The target was a bacterial RNA polymerase sigma factor 70 region 4 type 2 domain-containing protein.

Target sequence: MSAVAREIPVDPDHLARRPASEAQRSEKQEAIVDAVEELPELERSVVELLIWGGLTKVEVAEHLGISRSYVHKLWRRARVLLKGQLSDNN

Starting minibinder sequence: SRLRELRRIRSQMQLDLLEQVADVILAAPETPAAEAAAAESDEPTEVERDVDSAVRSLVRSPQSQFRRIAQ

Backbone model:
Amino acid sequence: MSAVAREIPVDPDHLARRPASEAQRSEKQEAIVDAVEELPELERSVVELLIWGGLTKVEVAEHLGISRSYVHKLWRRARVLLKGQLSDNN
Amino acid sequence: SRLRELRRIRSQMQLDLLEQVADVILAAPETPAAEAAAAESDEPTEVERDVDSAVRSLVRSPQSQFRRIAQ
Repeated sequence: MSAVAREIPVDPDHLARRPASEAQRSEKQEAIVDAVEELPELERSVVELLIWGGLTKVEVAEHLGISRSYVHKLWRRARVLLKGQLSDNN
Repeated sequence: SRLRELRRIRSQMQLDLLEQVADVILAAPETPAAEAAAAESDEPTEVERDVDSAVRSLVRSPQSQFRRIAQ
């Protein structure tokens, strides 16, 4: 069991009134999410399914109705685009 | 409530996972020449296989799988 860190309340438009905290994005995490959201539709879908969906490439291919080879190409393209985007801004 | 807190915890864990995956991608020791060769082939390079293995390990880690089971 991983330790569930207690989240510090974060409220972008509020003072200390709100007791429940929301997920806090670091500047780095925001940049990564933005880069993923800028990916072409299919590349973004592959990334999201692999990473957050927990699917294998075979399962992604079945989900999207495309070949495994094409999933590999989309994943390769996504990695290239992310590396370019994130390395450029560091 | 407990449901709202589970959703917040899950969202933070998703962001942490994505960041770890991005770090693996950025750390890959591929050169421009290796990337050009990969673009000409459907076969993954050795570096790509190492990256893909590391990413799969992060996604399938006990921490990540534990969260999925807990849902």

Every structure and outcome below reflects how a prediction model saw the interface, and none was measured in a laboratory.

## Round 1: I25->T

The first mutation, I25->T, replaced an isoleucine in helix 1 of the binder that rested against target R79. The variant ranked far worse than the starting design, which remained the parent sequence. T25 still lay against R79, but the binder shifted, bringing its L3 onto target S45 and L49 and its R7 near the like-charged target R44. The smaller, more polar threonine probably covered the aliphatic stem of R79 less well.

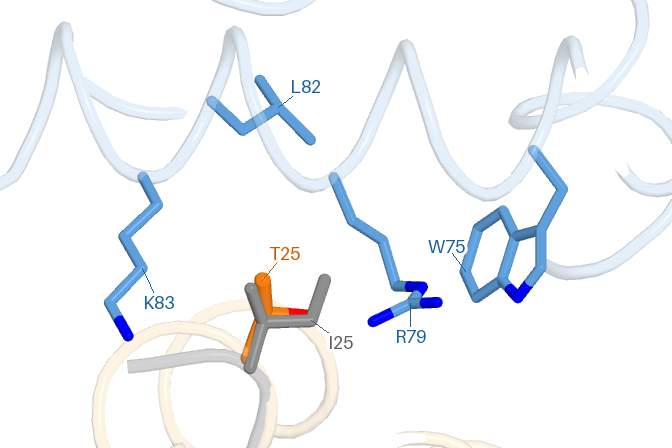
I25->T beside target W75, R79, L82 and K83, with the old side chain in gray, the new one in orange and target residues in blue. Only one of the repeated predictions is pictured each time, with dashes for its possible hydrogen bonds; the text goes by what most predictions agree on, which may be fewer bonds.

## Round 2: R8->N/I25->E/E35->Y

In R8->N/I25->E/E35->Y, the same isoleucine was changed along with binder R8, which had no lasting target contact, and E35 in helix 2, which grazed target K83. The combination was predicted to be severely damaging and was discarded. No reliable binding mode emerged. Losing the hydrophobic side chain at position 25 was a plausible cause, consistent with round 1, although the three mutations could not be separated.

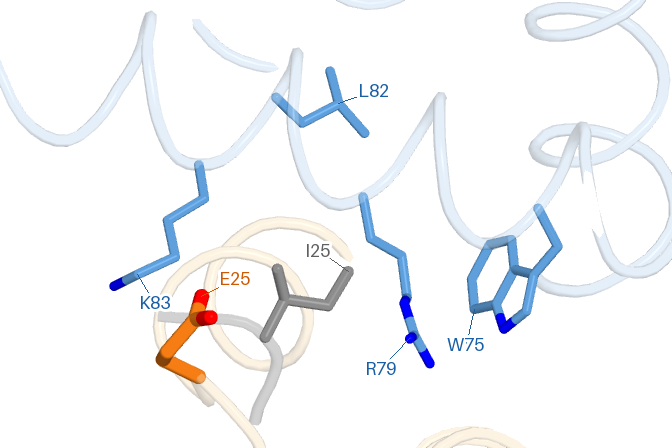
I25->E with target W75, R79, L82 and K83.

## Round 3: F66->V

F66->V shortened an aromatic residue in binder helix 3 that made no persistent contact with the target. The ranking was essentially unchanged, and the parent sequence was kept. Although the pose moved, V66 likewise found no steady partner, suggesting that the ring had contributed little.

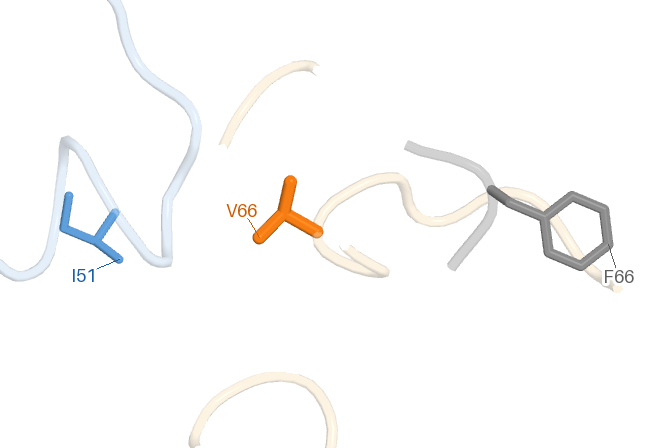
F66->V and target I51, with the old binder superimposed on the new pose.

## Round 4: S11->E

Binder S11, in helix 1, had no regular partner on the target before the mutation S11->E. This variant ranked better and became the parent sequence. The glutamate lightly brushed target E22 and A23. Its greater length may have helped it reach this loop, though such faint contacts did not fully explain the gain.

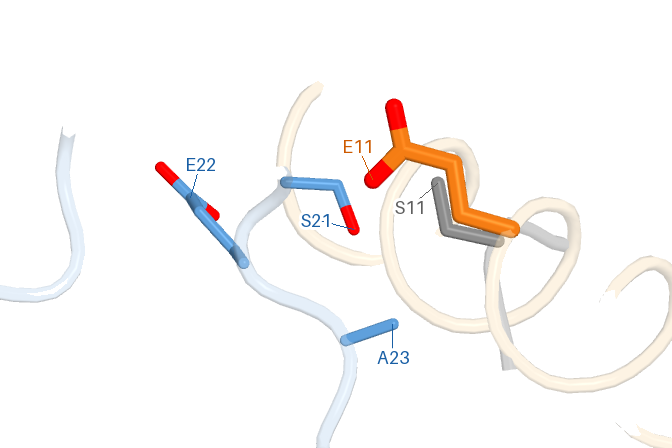
S11->E near target S21, E22 and A23.

## Round 5: D16->N/P29->M/S53->R

Of the binder residues altered by D16->N/P29->M/S53->R, only D16 in helix 1 had a steady contact, a hydrogen bond to target Q29. P29 lay in a loop and S53 in helix 3. The set was predicted to be advantageous and was carried forward alongside E11.

N16 preserved the hydrogen bond, M29 just reached target K83, and R53 formed no lasting contact. Binder D52 also recovered a salt bridge to target R79 seen in the starting design. The bond to Q29 apparently needed no negative charge, but no single mutation could be credited with the improvement.

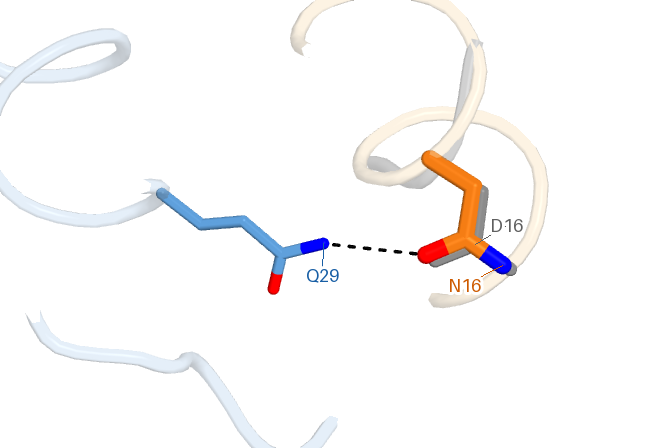
D16->N next to target Q29.

## Round 6: R8->E/L26->F/E35->D

The next variant carried R8->E/L26->F/E35->D. In binder helix 1, R8 skimmed target S21, E22 and A23, while L26 sat against target K83 and L86. In helix 2, E35 touched target V80 and formed a salt bridge with K83. The variant ranked worse and was not retained.

D35 kept both interactions, but E8 lost touch with the loop, F26 contacted target L86 and S87 while leaving K83, and binder L18 no longer met target V33. The bulkier ring may have unsettled helix 1, although either accompanying mutation could have contributed.

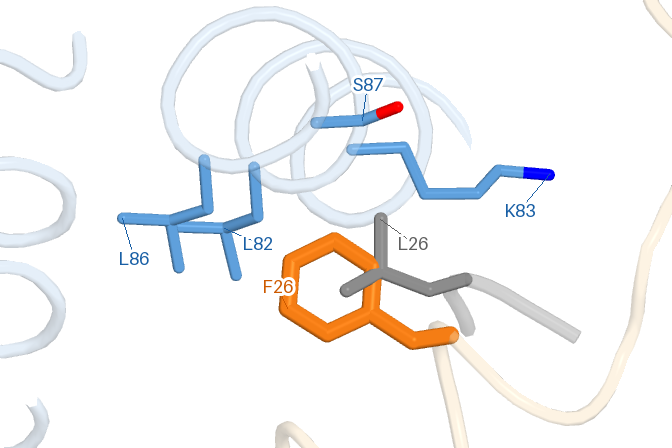
L26->F among target L82, K83, L86 and S87.

## Round 7: V59->E

V59->E introduced a carboxylate into binder helix 3, where valine had leaned on target I51. It ranked far below the parent sequence and was dropped. The binder could no longer be placed on the target with confidence. A likely reason was the cost of stripping water from a charged group beside a hydrophobic side chain that offered it no compensating bond.

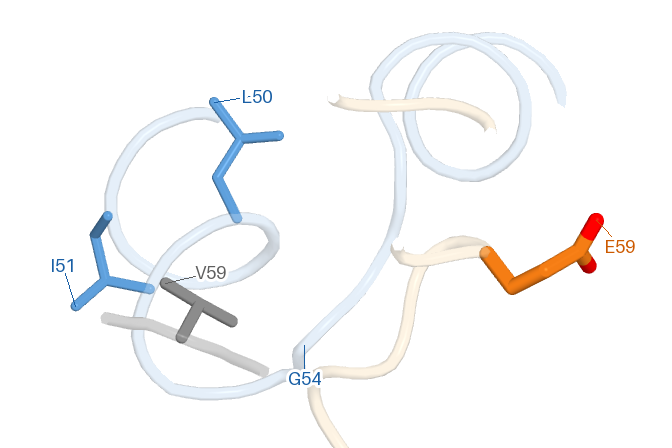
V59->E overlaid on the earlier design's pose, with target L50, I51 and G54.

## Round 8: E5->Q/L15->V/R68->A

Before E5->Q/L15->V/R68->A, binder E5 lay against target R18 in a salt bridge, and L15, also in helix 1, contacted target R25. Binder R68 in helix 3 only brushed target G53. Together the mutations were predicted to be tolerated, with no gain, so the parent sequence stood.

Q5 and A68 had no steady partners, whereas V15 touched target R25, Q29 and V33, and binder Q12 gained a hydrogen bond to Q29. These additions may have offset the losses, or the lost contacts may have mattered little.

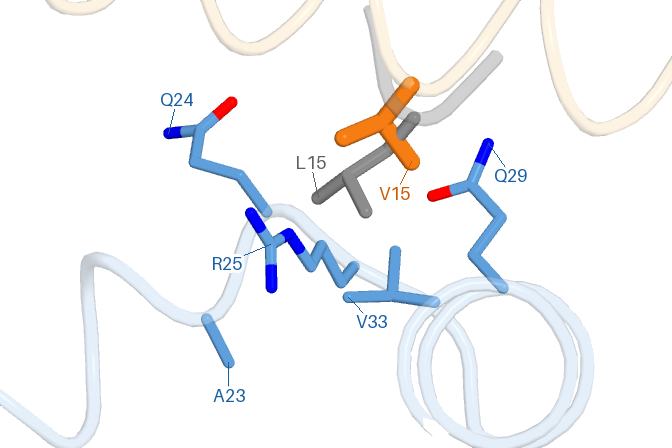
L15->V with target A23, Q24, R25, Q29 and V33.

## Round 9: Q63->E

Q63->E added a negative charge to binder helix 3 at a position lacking any stable target contact. The variant ranked level with the parent sequence and was not adopted. E63 did not engage the target either, which probably explained why the charge made so little difference.

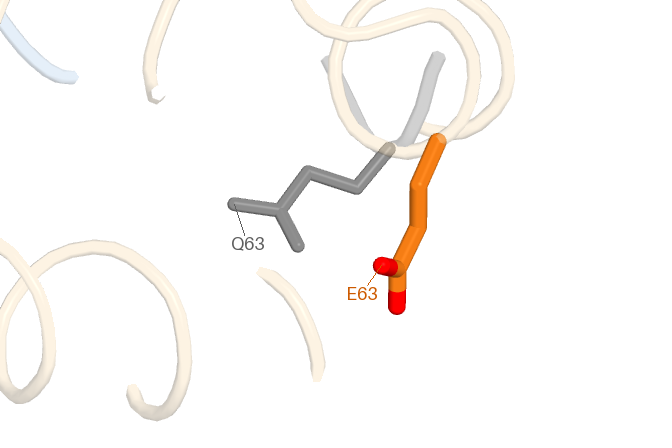
Q63->E, with no target residue near enough to be drawn.

## Round 10: E48->A

Binder E48, in helix 3, formed salt bridges with target R76 and R79, and E48->A cut it back to a methyl group. This mutation was predicted to be highly damaging and was rejected. Both bridges disappeared, leaving only a marginal contact with R79. Because it was the sole change, the result suggested that pairing an acid with these two arginines was a major support of the modelled interface.

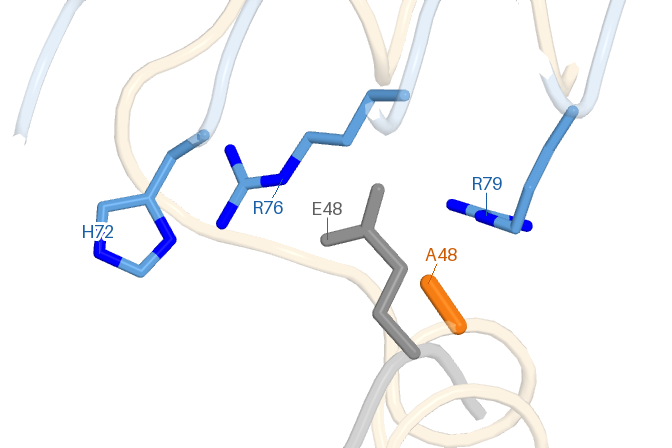
E48->A facing target H72, R76 and R79.

## Round 11: R67->E

R67->E reversed a charge late in binder helix 3, where the arginine lay against target W52 and hydrogen-bonded to its backbone. The ranking hardly moved, and the parent sequence was retained. E67 kept neither interaction. These contacts near the binder's terminus therefore appeared dispensable, perhaps because binder Q14 and L18 also engaged W52.

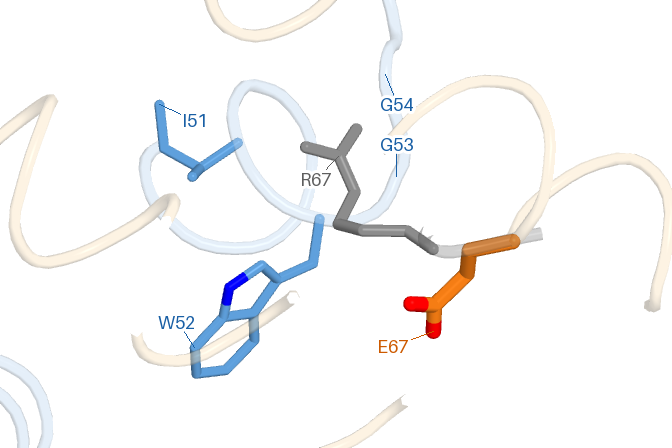
R67->E with target I51, W52, G53 and G54.

## Round 12: D50->S

D50->S removed an acid from binder helix 3 that had no consistent contact with the target. The change was predicted to be tolerated but brought no advantage and was left out. S50 was similarly unengaged. The contrast with binder E48 suggested that an acid on this helix mattered when it had specific partners, more than for its share of the net charge.

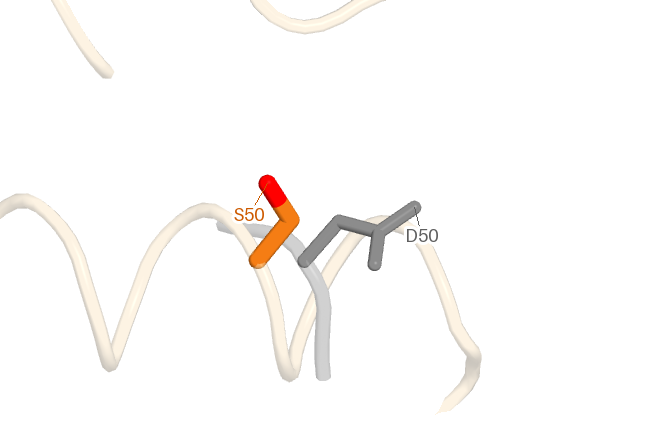
D50->S, with no target residue within drawing distance.

## Round 13: Q12->T/I25->D/A38->W

Q12->T/I25->D/A38->W spanned the first two binder helices. Q12 had touched target A23 and hydrogen-bonded to the backbone of target Q24, I25 had rested on target R79, and the backbone of A38 had bonded to target R76. The variant ranked far worse, leaving the parent sequence in place.

The prediction yielded no dependable arrangement of the complex. As in rounds 1 and 2, a polar residue had replaced I25, which may have been sufficient. Crowding by the tryptophan or shortening of residue 12 could also have played a part.

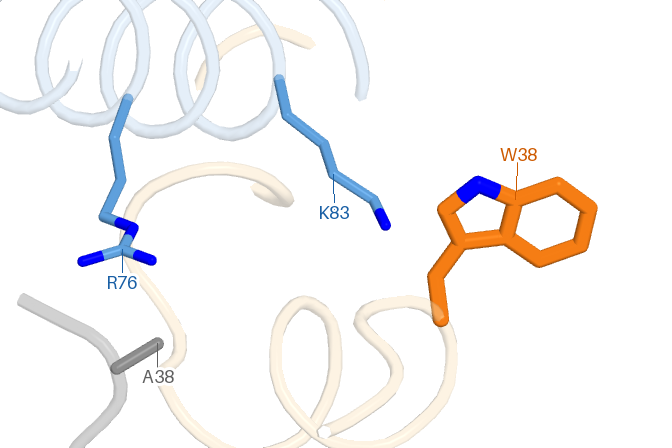
A38->W superimposed on the earlier design's pose, with target R76 and K83.

## Round 14: M29->L

In the loop after binder helix 1, M29->L replaced a methionine that made glancing contact with target K83. The two sequences ranked about equally, and methionine was kept. L29 had no steady contact, implying that the light touch on K83 had been worth little.

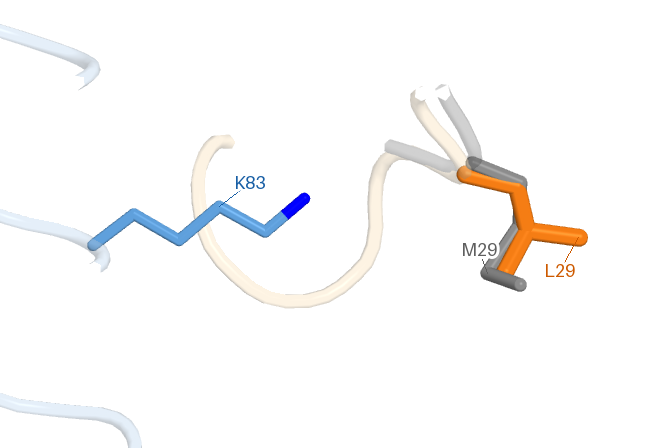
M29->L near target K83.

## Round 15: L18->W

L18->W enlarged a residue of binder helix 1 that nestled among target I32, V33, V36 and W52. The mutation was predicted to be damaging and was not carried forward. Tryptophan reached target V47 and I51 and retained I32, V36 and W52, but it lost V33, and the backbone hydrogen bond from binder Q14 to W52 disappeared. The indole was probably too large to occupy this hydrophobic patch without disturbing its neighbors.

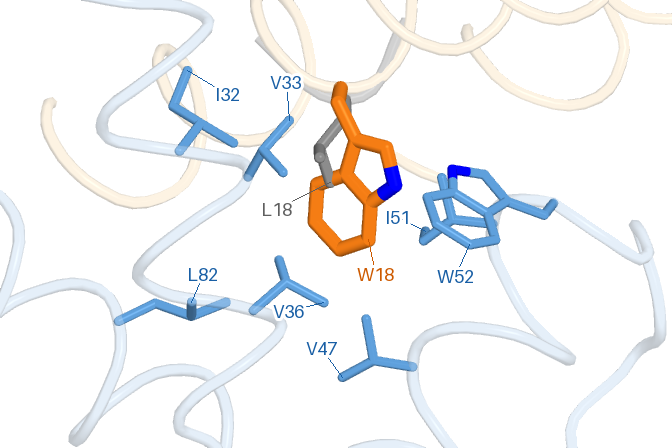
L18->W among target I32, V33, V36, V47, I51, W52 and L82.

## Round 16: P62->V

P62->V exchanged a proline in binder helix 3 that had no sustained contact with the target. The variant ranked better and took over as the parent sequence. V62 made no steady contact itself, but in helix 1, binder E11 now lay against target P19 and A20, and binder L15 against P19. Replacing proline restores a backbone amide hydrogen and may have regularized helix 3, although any link to these distant contacts remained uncertain.

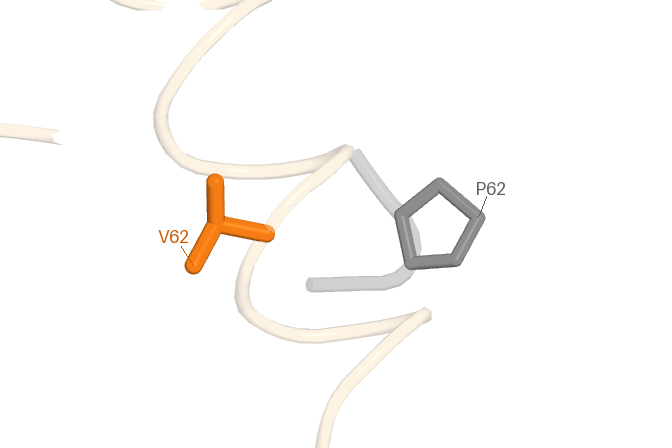
P62->V, with the old binder overlaid on the new pose and no target residue close enough to show.

## Round 17: D42->E

D42->E lengthened an acid in the loop between binder helices 2 and 3, where it formed a salt bridge with target K73. The mutation was predicted to be tolerated, and the parent sequence stayed unchanged. E42 only grazed target S69, H72 and K73, and binder Q12 lost its hydrogen bond to the backbone of target Q24. Neither that bond nor the salt bridge seemed essential.

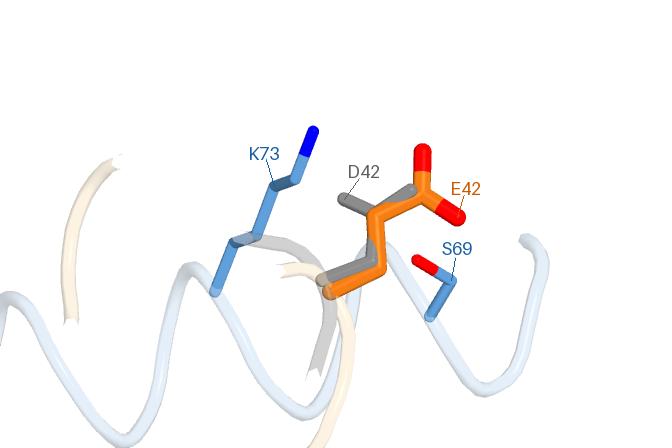
D42->E beside target S69 and K73.

## Round 18: E11->Q/P32->D/P44->D

E11->Q/P32->D/P44->D altered a glutamate and two prolines of the binder. E11 had contacted target P19 and A20, hydrogen-bonding to the backbone of the latter. P32 in helix 2 had no regular partner, and the loop residue P44 rested on target H72. The combination ranked far worse and was set aside.

No trustworthy pose was obtained, so contacts could not explain the result. Replacing both prolines may have loosened the structure around helix 2 and the following loop, but an effect of Q11 could not be excluded.

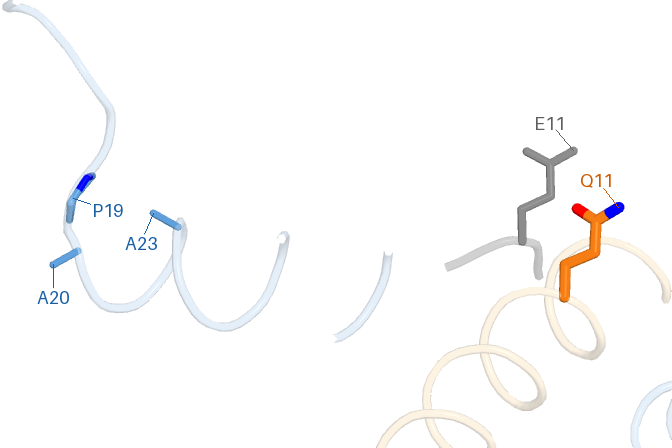
E11->Q with target P19, A20 and A23.

## The resulting design and the target's preferences

The best design was the parent sequence established in round 16, carrying S11->E/D16->N/P29->M/S53->R/P62->V. It ranked far better than the starting design, and its interface was predicted with confidence.

Final sequence: SRLRELRRIREQMQLNLLEQVADVILAAMETPAAEAAAAESDEPTEVERDVDRAVRSLVRSVQSQFRRIAQ

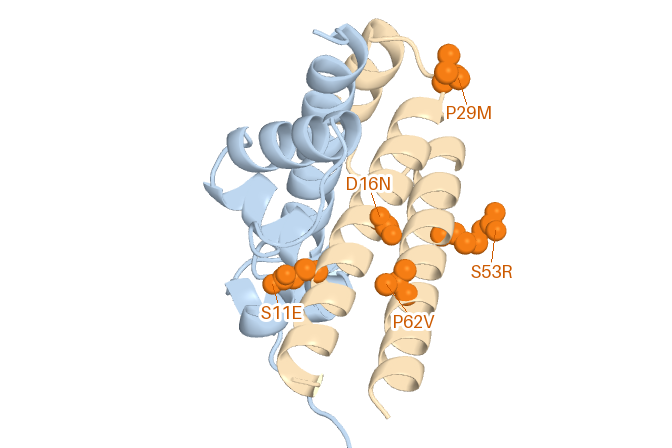
The whole final complex, with the target in pale blue, the binder in pale orange and side chains that differ from the start as orange spheres.

Overall, the predictions favored medium-sized aliphatic side chains at the main packing sites: binder L18 against target I32, V33, V36 and W52, binder I25 against target R79 and K83, and binder V59 against target I51. They also favored an acid at binder position 48, paired with target R76 and R79. Binder E19 and D23 formed salt bridges to target K28, and binder D52 to target K57 and R79, but their importance was untested. Glutamate at binder position 11, beside the target loop containing P19 and A20, and valine in place of P62 each improved the ranking alone.

The predictions disfavored polar residues at binder position 25, a carboxylate at 59, removal of the acid at 48 and tryptophan at 18. Aromatic residues at 26 and 38, and aspartates at 32 and 44, ranked poorly but were examined only in combinations. Binder positions 29, 42, 50, 63, 66 and 67 accepted the single mutations tried and appeared to offer the most freedom.